The target is a CdiI immunity protein domain-containing protein from Luteitalea sp.

Target sequence: MRSRKARTQGKRRRAKPVLVAVFPELTQVLQGYLHEDFGIEHGSAHEAIAAYRADASDEERARFNREVGRFLRMVHGARISAIRRILARDFRSAWAPRSVAELRSVLFDREDESKSL

Starting minibinder: PPPVDFERYDRLFERLAREGDPEAAIAEGYRAMNAADLSERDFEELEDRLNRALEARFGPEVRPLIRRIFLRLA

Structure prediction before any mutation:
């Protein structure tokens, strides 16, 4: 008899509806590029975001950039452990940044901004 | 891009704040803004108007309210 757990664990789980509404482009990137296999497929979170930016249209990149700014303002002052929980549980991303500096560096694709934190 | 009818959005946001809970109002307000082809400036202006409508309905703690909803989802 198959475990009920196997049926609930087969596919990528969806982000919470309010986050999809507020962060449609960011949610798609966190799930589609920063998924559980991103290290194998892309090599790193930086490379995953670089791949997204190469695939995206100018309009999609502009939306992503605006949403990143909005997200970082909304989580301003939060501990990195709380941010990791939001990414994992609410966005359903596999990416667990080690610091706020890494979070900003990867999402902005700007190495120097991470040093000013 | 065509001029934005800010009065139409103001009426929408006031209705959403009046008729919904905070999470629903946020979700529906952003769905409307994201569905339109808005410049960055117009999007930020509408975001500010949505926040003011939420503040008028739910109190002056709009930032803590939105942040608490967001962080509670974690």
């Amino acid at each position: 008899m198959r475990s009920r757990k196997a049926r609930t664990q087969g596919k990528r789980r969806r982000a919470k509806p309010v986050l999809v509404a507020v962060f449609p482009e960011l949610t798609q990137v966190l799930q589609g590029y920063l998924h559980e296999d991103f290290g194998i497929e892309h090599g790193s979170a930086h490379e995953a975001i670089a791949a997204y930016r190469a695939d995206a249209s100018d309009e999609e990149r502009a939306r992503f950039n605006r949403e990143v700014g909005r997200f970082l303002r909304m989580v301003h002052g939060a501990r990195i452990s709380a941010i990791r929980r939001i990414l994992a549980r609410d966005f359903r991303s596999a990416w667990a940044p080690r610091s706020v500096a890494e979070l900003r560096s990867v999402l902005f694709d700007r190495e120097d901004e991470s040093k000013s934190l | 891009p065509p001029p934005v009818d800010f009065e139409r959005y103001d009426r929408l946001f006031e209705r959403l704040a009046r008729e919904g809970d905070p999470e629903a109002a946020i979700a529906e307000g952003y769905r409307a803004m994201n569905a339109a082809d808005l410049s960055e400036r117009d999007f930020e202006e509408l975001e500010d108007r949505l926040n003011r409508a939420l503040e008028a309905r739910f109190g002056p703690e709009v930032r803590p309210l939105i942040r608490r909803i967001f962080l509670r989802l974690a």

All structures and changes in binding described here are computed, and none has been measured.

The first variant combines Val62Ala, in a binder loop, with Leu71Met, in helix 4. Neither original residue keeps steady contact with the target. The pair is expected to help binding and becomes the baseline, the design that the next mutations are made from and compared with. Ala62 and Met71 make no steady contact either, but the binder's Ile26 now rests against the target's Val18. A small adjustment in how the helices sit could be responsible, though the gain can't be assigned to either mutation.

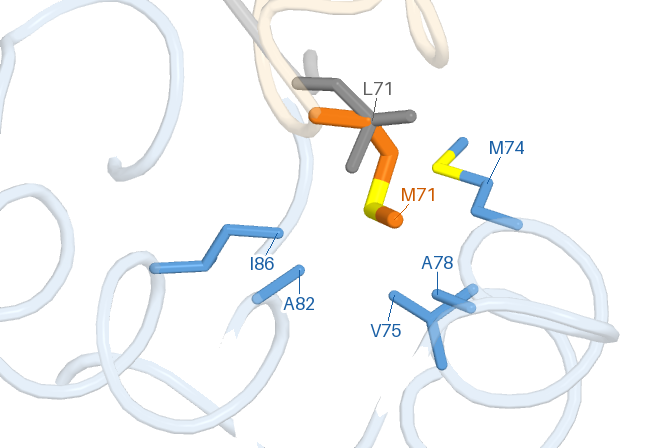
Leu71Met, with the old side chain in gray, the new one in orange and the target's Met74, Val75, Ala78, Ala82 and Ile86 in blue. These views use one predicted model apiece and draw its polar contacts as dashes; the text goes by what most predictions agree on, which may be fewer bonds.

Next come Asp48Arg in helix 3 and Ile66Leu and Phe70Ile in helix 4. Asp48 has no lasting target contact, Ile66 touches the target's Met74, and Phe70 lies against its Leu19, Phe23 and Met74. Together these are expected to help, and all three are carried forward. Arg48 stays clear of the target, while Leu66 keeps Met74 and also reaches Val22. Ile70 retains Leu19 and Met74 and trades Phe23 for Ile86. Aliphatic side chains of these shapes may fit the hydrophobic patch better, although a contribution from the charge reversal at 48 can't be excluded.

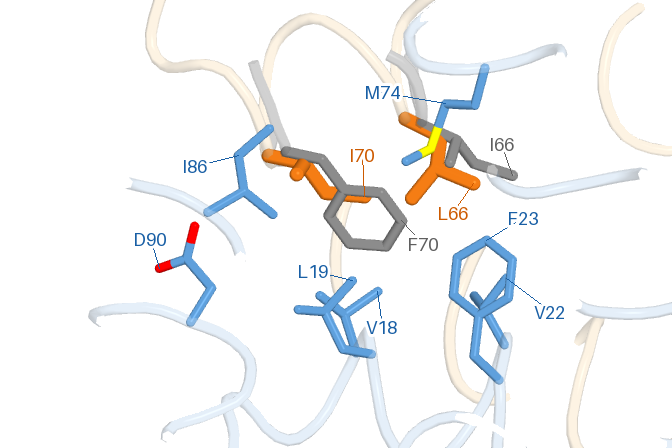
Phe70Ile and Ile66Leu with the target's Val18, Leu19, Val22, Phe23, Met74 and Ile86.

Ala25Val enlarges a helix 2 residue that has no steady contact with the target. It is expected to make little difference, so the baseline stays. The valine doesn't engage the target either, and its extra hydrophobic surface presumably has nothing there to cover.

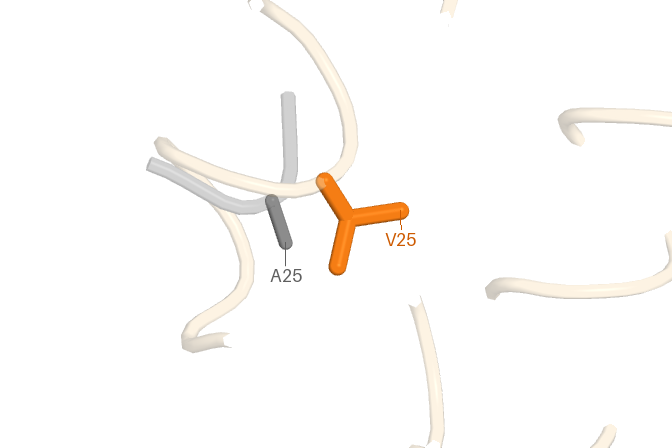
Ala25Val, with no target residue near enough to draw.

Glu23Arg in helix 2 is then paired with Ile70Met. Glu23 leans on the target's Val18, and Ile70 sits among its Leu19, Met74 and Ile86. The prediction is that this hurts binding, and the variant is dropped. Arg23 still touches Val18, while Met70 picks up Phe23 and loses Ile86. A flexible methionine may fill the site less snugly than isoleucine, or the new positive charge may be unwelcome near the target's basic N-terminal stretch. The two effects can't be separated here.

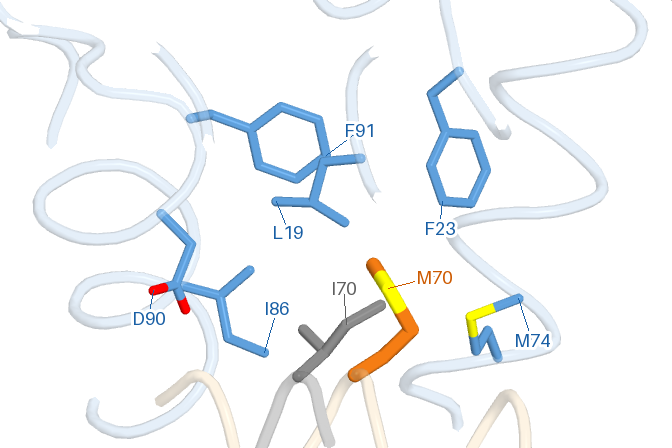
Ile70Met with the target's Leu19, Phe23, Met74, Ile86, Asp90 and Phe91.

In the binder's C-terminal loop, Leu73Pro replaces a residue with no steady target contact in the current baseline. Predicted binding is essentially unchanged, and the mutation isn't adopted. Backbone hydrogen bonds to the target's Arg89 do appear, from both Pro73 and the neighboring Arg72. Such bonds at an exposed chain end compete with water, which may be why they bring no clear gain.

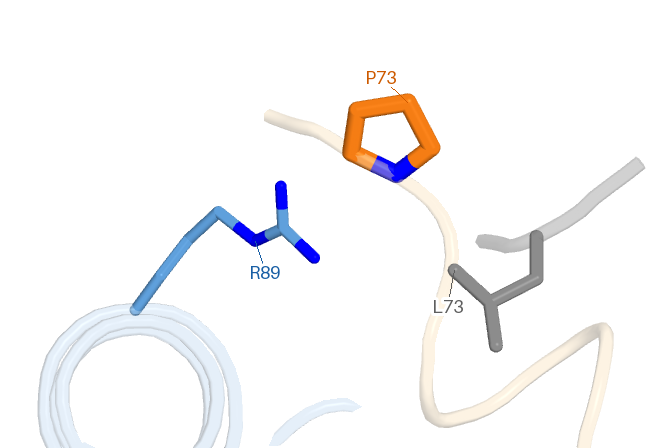
Leu73Pro beside the target's Arg89, with the old binder overlaid on the new pose.

Another variant takes Leu73Pro together with Pro64Gly, in the loop before helix 4. Neither Pro64 nor Leu73 holds a steady contact with the target. This combination is expected to help, and both mutations enter the baseline. Gly64 makes no lasting contact, and Pro73 only grazes the target's Arg85 and Arg89. Since Leu73Pro alone was neutral on the same baseline, the gain points to Pro64Gly, by itself or in concert with Pro73. Glycine allows far more backbone conformations than proline, so it may let helix 4 settle more comfortably.

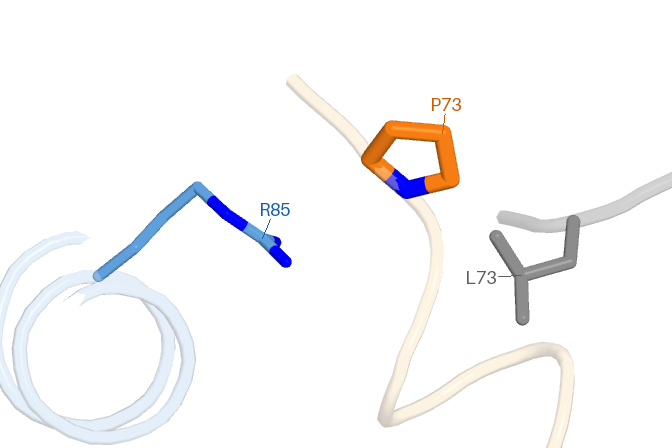
Leu73Pro beside the target's Arg85, with the old binder overlaid on the new pose.

Ile26Trp and Arg72Met alter helix 2 and the C-terminal loop. Ile26 contacts the target's Val18. Arg72 makes a backbone hydrogen bond to the target's Arg89, while sitting close to the like charges of that residue and Lys16. The pair is expected to hurt badly and is discarded. Trp26 hardly reaches Val18, and Met72 just brushes Lys16, without the bond to Arg89. New contacts elsewhere (binder Tyr30 with Arg70, Phe43 with Arg66, and a backbone hydrogen bond from Ile69 to Lys16) suggest a shifted pose. The tryptophan may be too bulky, or losing Arg72 may cost more than relieving its repulsion saves.

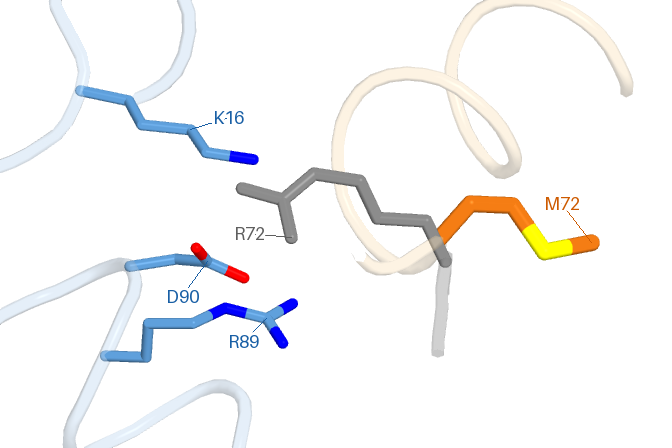
Arg72Met with the target's Lys16, Arg89 and Asp90.

Gly20Gln adds a side chain at a binder loop position with no steady target contact. It is expected neither to help nor to hurt, and glycine is retained. Gln20 finds no partner on the target, consistent with this loop lying outside the interface.

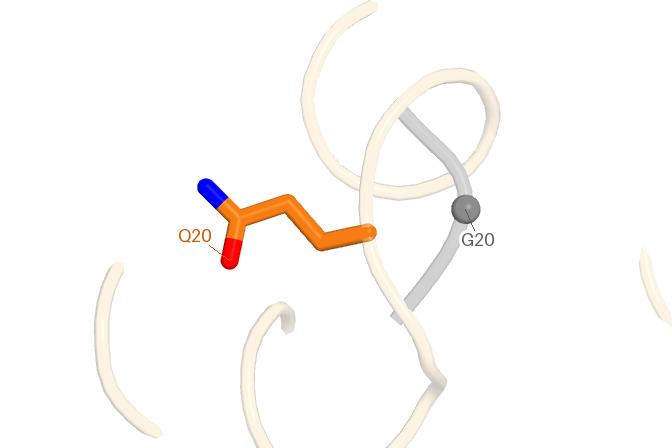
Gly20Gln, with no target residue within drawing range.

With Pro73Ala, the residue replaced is the binder proline that skims the target's Arg85 and Arg89. Binding is predicted to stay about level, so Pro73 remains. Ala73 makes similarly faint contact with those arginines and with Asp90, and the binder's Arg67 stops resting against Met74. Leucine, proline and alanine have now each looked comparable in single substitutions, which suggests that this side chain matters little.

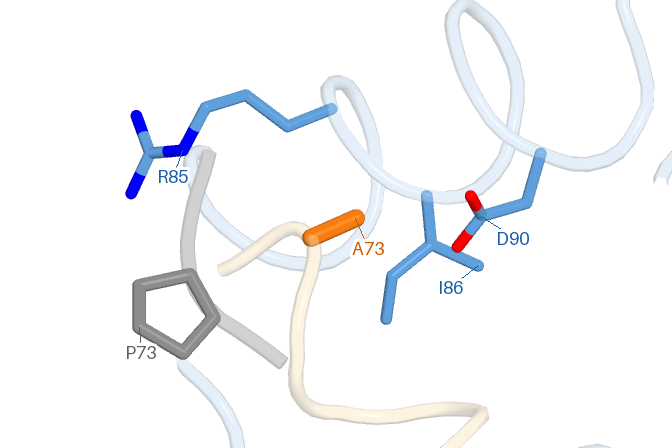
Pro73Ala with the target's Arg85, Ile86 and Asp90, the old binder overlaid on the new pose.

Arg67Tyr and Ile70Tyr put two aromatic rings on helix 4. In the baseline, Arg67 lies along the target's Met74 and hydrogen bonds to the backbone of Met74 and His76, while Ile70 contacts Leu19, Phe23, Met74 and Ile86. The modelled result is that they hurt a great deal, and neither is kept. Tyr67 loses the hydrogen bonds and makes only glancing contact with Met74. Tyr70 keeps Leu19 but otherwise moves to Lys16, Val18 and Asp90. A large ring with a hydroxyl probably suits the hydrophobic site poorly, and the missing arginine bonds could be just as important.

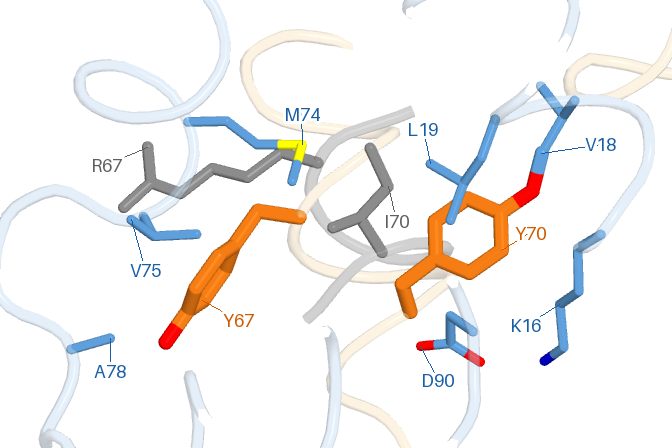
Ile70Tyr and Arg67Tyr with the target's Lys16, Val18, Leu19, Met74, Val75 and Asp90.

Arg31Lys, Leu66Ile and Arg67Leu are tried together. Arg31, in helix 2, touches the target's Ala21, Leu66 spans its Val22 and Met74, and Arg67 has the Met74 contact and backbone bonds just described. These mutations are expected to hurt, so the baseline stands. Lys31 preserves the Ala21 contact, but Ile66 has no steady hold on the target. Leu67 still meets Met74, though its side chain can't donate hydrogen bonds. A new backbone bond from the binder's Ile69 to Lys16 apparently doesn't compensate. The losses at 66 and 67 are the likeliest causes, although neither is isolated.

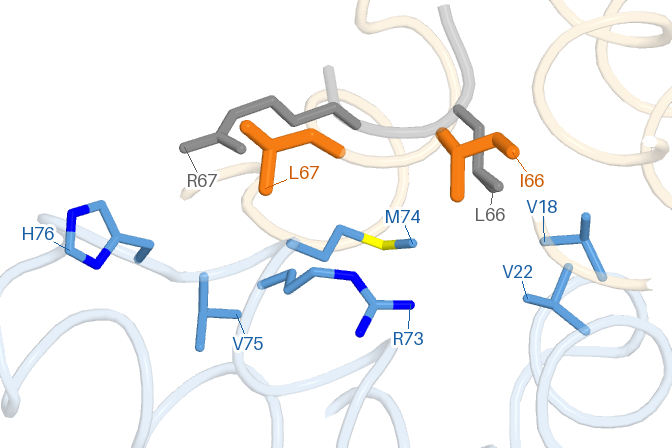
Arg67Leu and Leu66Ile with the target's Val18, Val22, Arg73, Met74, Val75 and His76.

Glu47Asp shortens an acidic side chain in helix 3. Glu47 formed a salt bridge with the target's Arg70 in the starting design, but by now only brushes it. The change is expected to help and is taken into the baseline. Asp47 has no steady target contact, so the contacts don't explain the improvement. One possibility is that it keeps negative charge near a basic surface while leaving Arg70 free to pair with the binder's Glu40, as it does in this design.

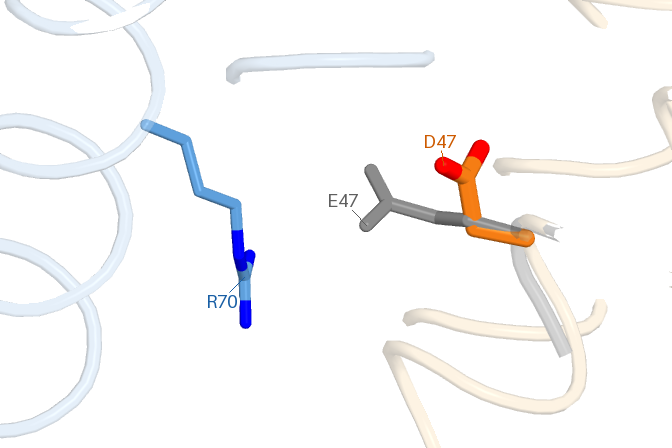
Glu47Asp beside the target's Arg70.

Gly20Gln is tried on this updated baseline, where the binder's Gly20 still has no lasting target contact. No appreciable change in binding is expected, and it is again left out. As before, the glutamine doesn't engage the target.

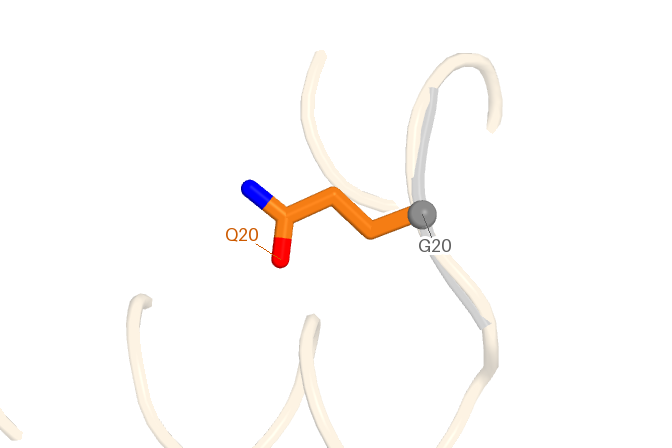
Gly20Gln on the updated baseline, with no target residue close enough to show.

Ile26Trp, Glu40Trp and Phe43Tyr change helices 2 and 3 at once. Ile26 sits against the target's Val18, Glu40 forms the salt bridge with its Arg70, and Phe43 lies against that same arginine. This set is expected to hurt severely and is set aside. The binder can no longer be placed on the target with confidence, so there are no new contacts to interpret. Losing the charge pair and adding bulk are both plausible causes. Both variants containing Trp26 fare very poorly, though each has other mutations too.

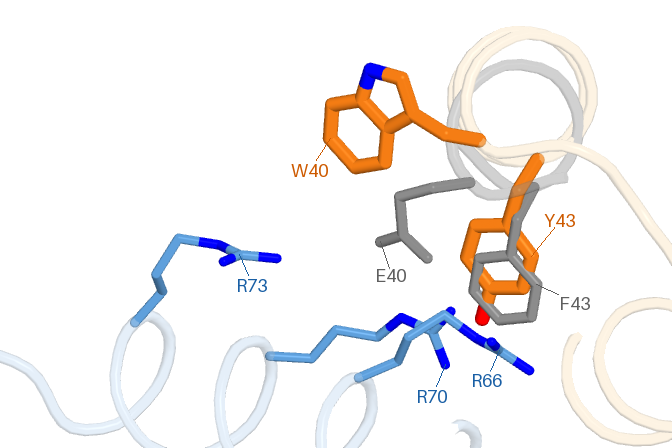
Glu40Trp and Phe43Tyr with the target's Arg66, Arg70 and Arg73, the variant overlaid on the baseline's pose.

Ile70Trp is made alone, replacing the binder isoleucine that contacts the target's Leu19, Met74 and Ile86. By itself it is expected to hurt greatly, and Ile70 stays. Trp70 touches all of those residues plus Phe23. Over on helix 3, Glu40 gains contact with the target's Arg66, and Glu44 forms a salt bridge with its Arg73. The longer contact list is therefore no sign of a better fit. The indole probably exceeds the available room and nudges the binder out of position, in keeping with the results for the variants that exchanged phenylalanine or tyrosine at this site.

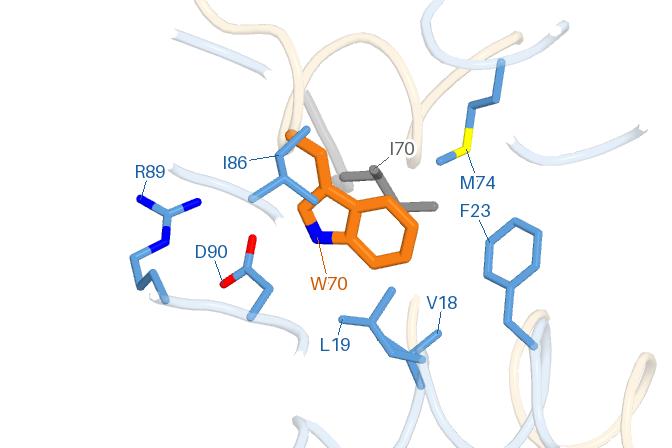
Ile70Trp with the target's Val18, Leu19, Phe23, Met74, Ile86 and Asp90.

Glu40Ala and Phe43Val shrink the helix 3 residues that meet the target's Arg70, one through a salt bridge and the other through its ring. The pair is predicted to hurt substantially and isn't carried forward. Ala40 makes only marginal contact with the target's Arg66, and Val43 with Arg66 and Arg70. The binder's Tyr30 gains contact with Ala21, and its Arg67 gains a hydrogen bond to the His76 backbone, but these seem not to make up the loss. Arginine pairs well with both carboxylates and aromatic rings, and removing the two together probably leaves Arg70 poorly held.

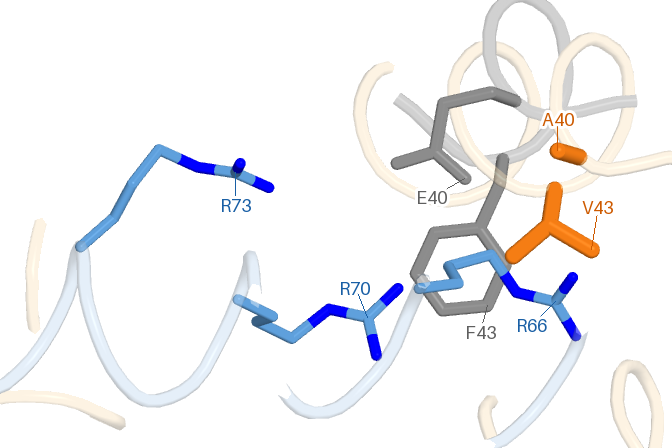
Glu40Ala and Phe43Val with the target's Arg66, Arg70 and Arg73.

Tyr30Leu in helix 2 is combined with Leu66Ala in helix 4. Both original residues touch the target's Val22, and Leu66 also contacts Met74. The calculation has these hurting binding by a wide margin, so the baseline is unchanged. No reliable bound arrangement emerges. Trimming both side chains likely leaves a gap around Val22, although the share due to each is unknown.

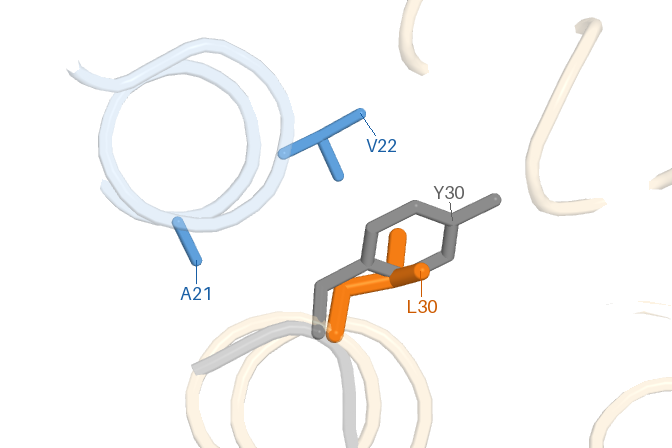
Tyr30Leu with the target's Ala21 and Val22, the variant overlaid on the baseline's pose.

Glu23Asp, Ile26Ala and Ala27Met change the helix 2 residues that surround the target's Val18. They are expected to hurt heavily and are not retained. The position of the binder is again too uncertain to read contacts from. Shortening residues 23 and 26 while lengthening 27 plausibly spoils the hollow that receives the valine, but no single mutation can be blamed.

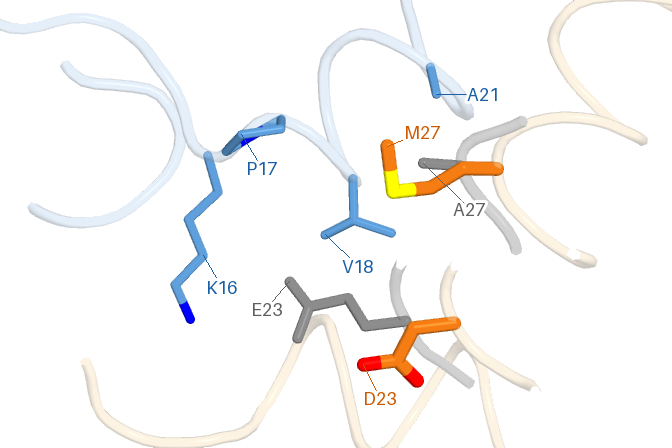
Ala27Met and Glu23Asp with the target's Lys16, Pro17, Val18 and Ala21.

The best design overall is the baseline reached with Glu47Asp, which also carries Asp48Arg, Val62Ala, Pro64Gly, Ile66Leu, Phe70Ile, Leu71Met and Leu73Pro. It is predicted to bind far better than the starting design, and its interface is modelled with confidence.

Final sequence: PPPVDFERYDRLFERLAREGDPEAAIAEGYRAMNAADLSERDFEELDRRLNRALEARFGPEARGLLRRIIMRPA

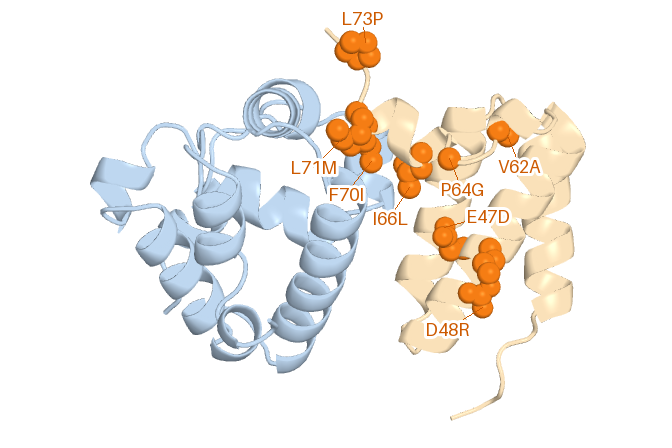
The final complex, with the target in pale blue, the binder in pale orange and the side chains that differ from the start as orange spheres.

For this target, the predictions favor a close hydrophobic fit from binder helices 2 and 4. On helix 2, Glu23, Ile26 and a small Ala27 enclose the target's Val18, and Tyr30 covers Val22. Arg31 and Asn34 meet Ala21, with Asn34 bonding to its backbone and touching Pro24. On helix 4, medium-sized nonpolar side chains do best: Leu66 against Val22 and Met74, Ile70 among Leu19, Met74 and Ile86, and Met71, which ends up against Val75 and Ile86.

Around that core, the favored design has an acid at binder position 40 and an aromatic ring at 43 for the target's Arg70, and an arginine at 67 to bond to the Met74 backbone. Its Arg72 forms a salt bridge with the target's Asp90, despite lying near Lys16. Aspartate at 47 and glycine at 64, the latter tested alongside Pro73, are preferred without steady contacts of their own. Positions 20, 25 and 73 tolerate the single substitutions tried.

The clearest thing to avoid is tryptophan at binder position 70. On the evidence of combined mutations, the predictions also disfavor tyrosine there, tryptophan at 26, replacing Arg67, and trimming the side chains that hold the target's Val18, Val22 or Arg70.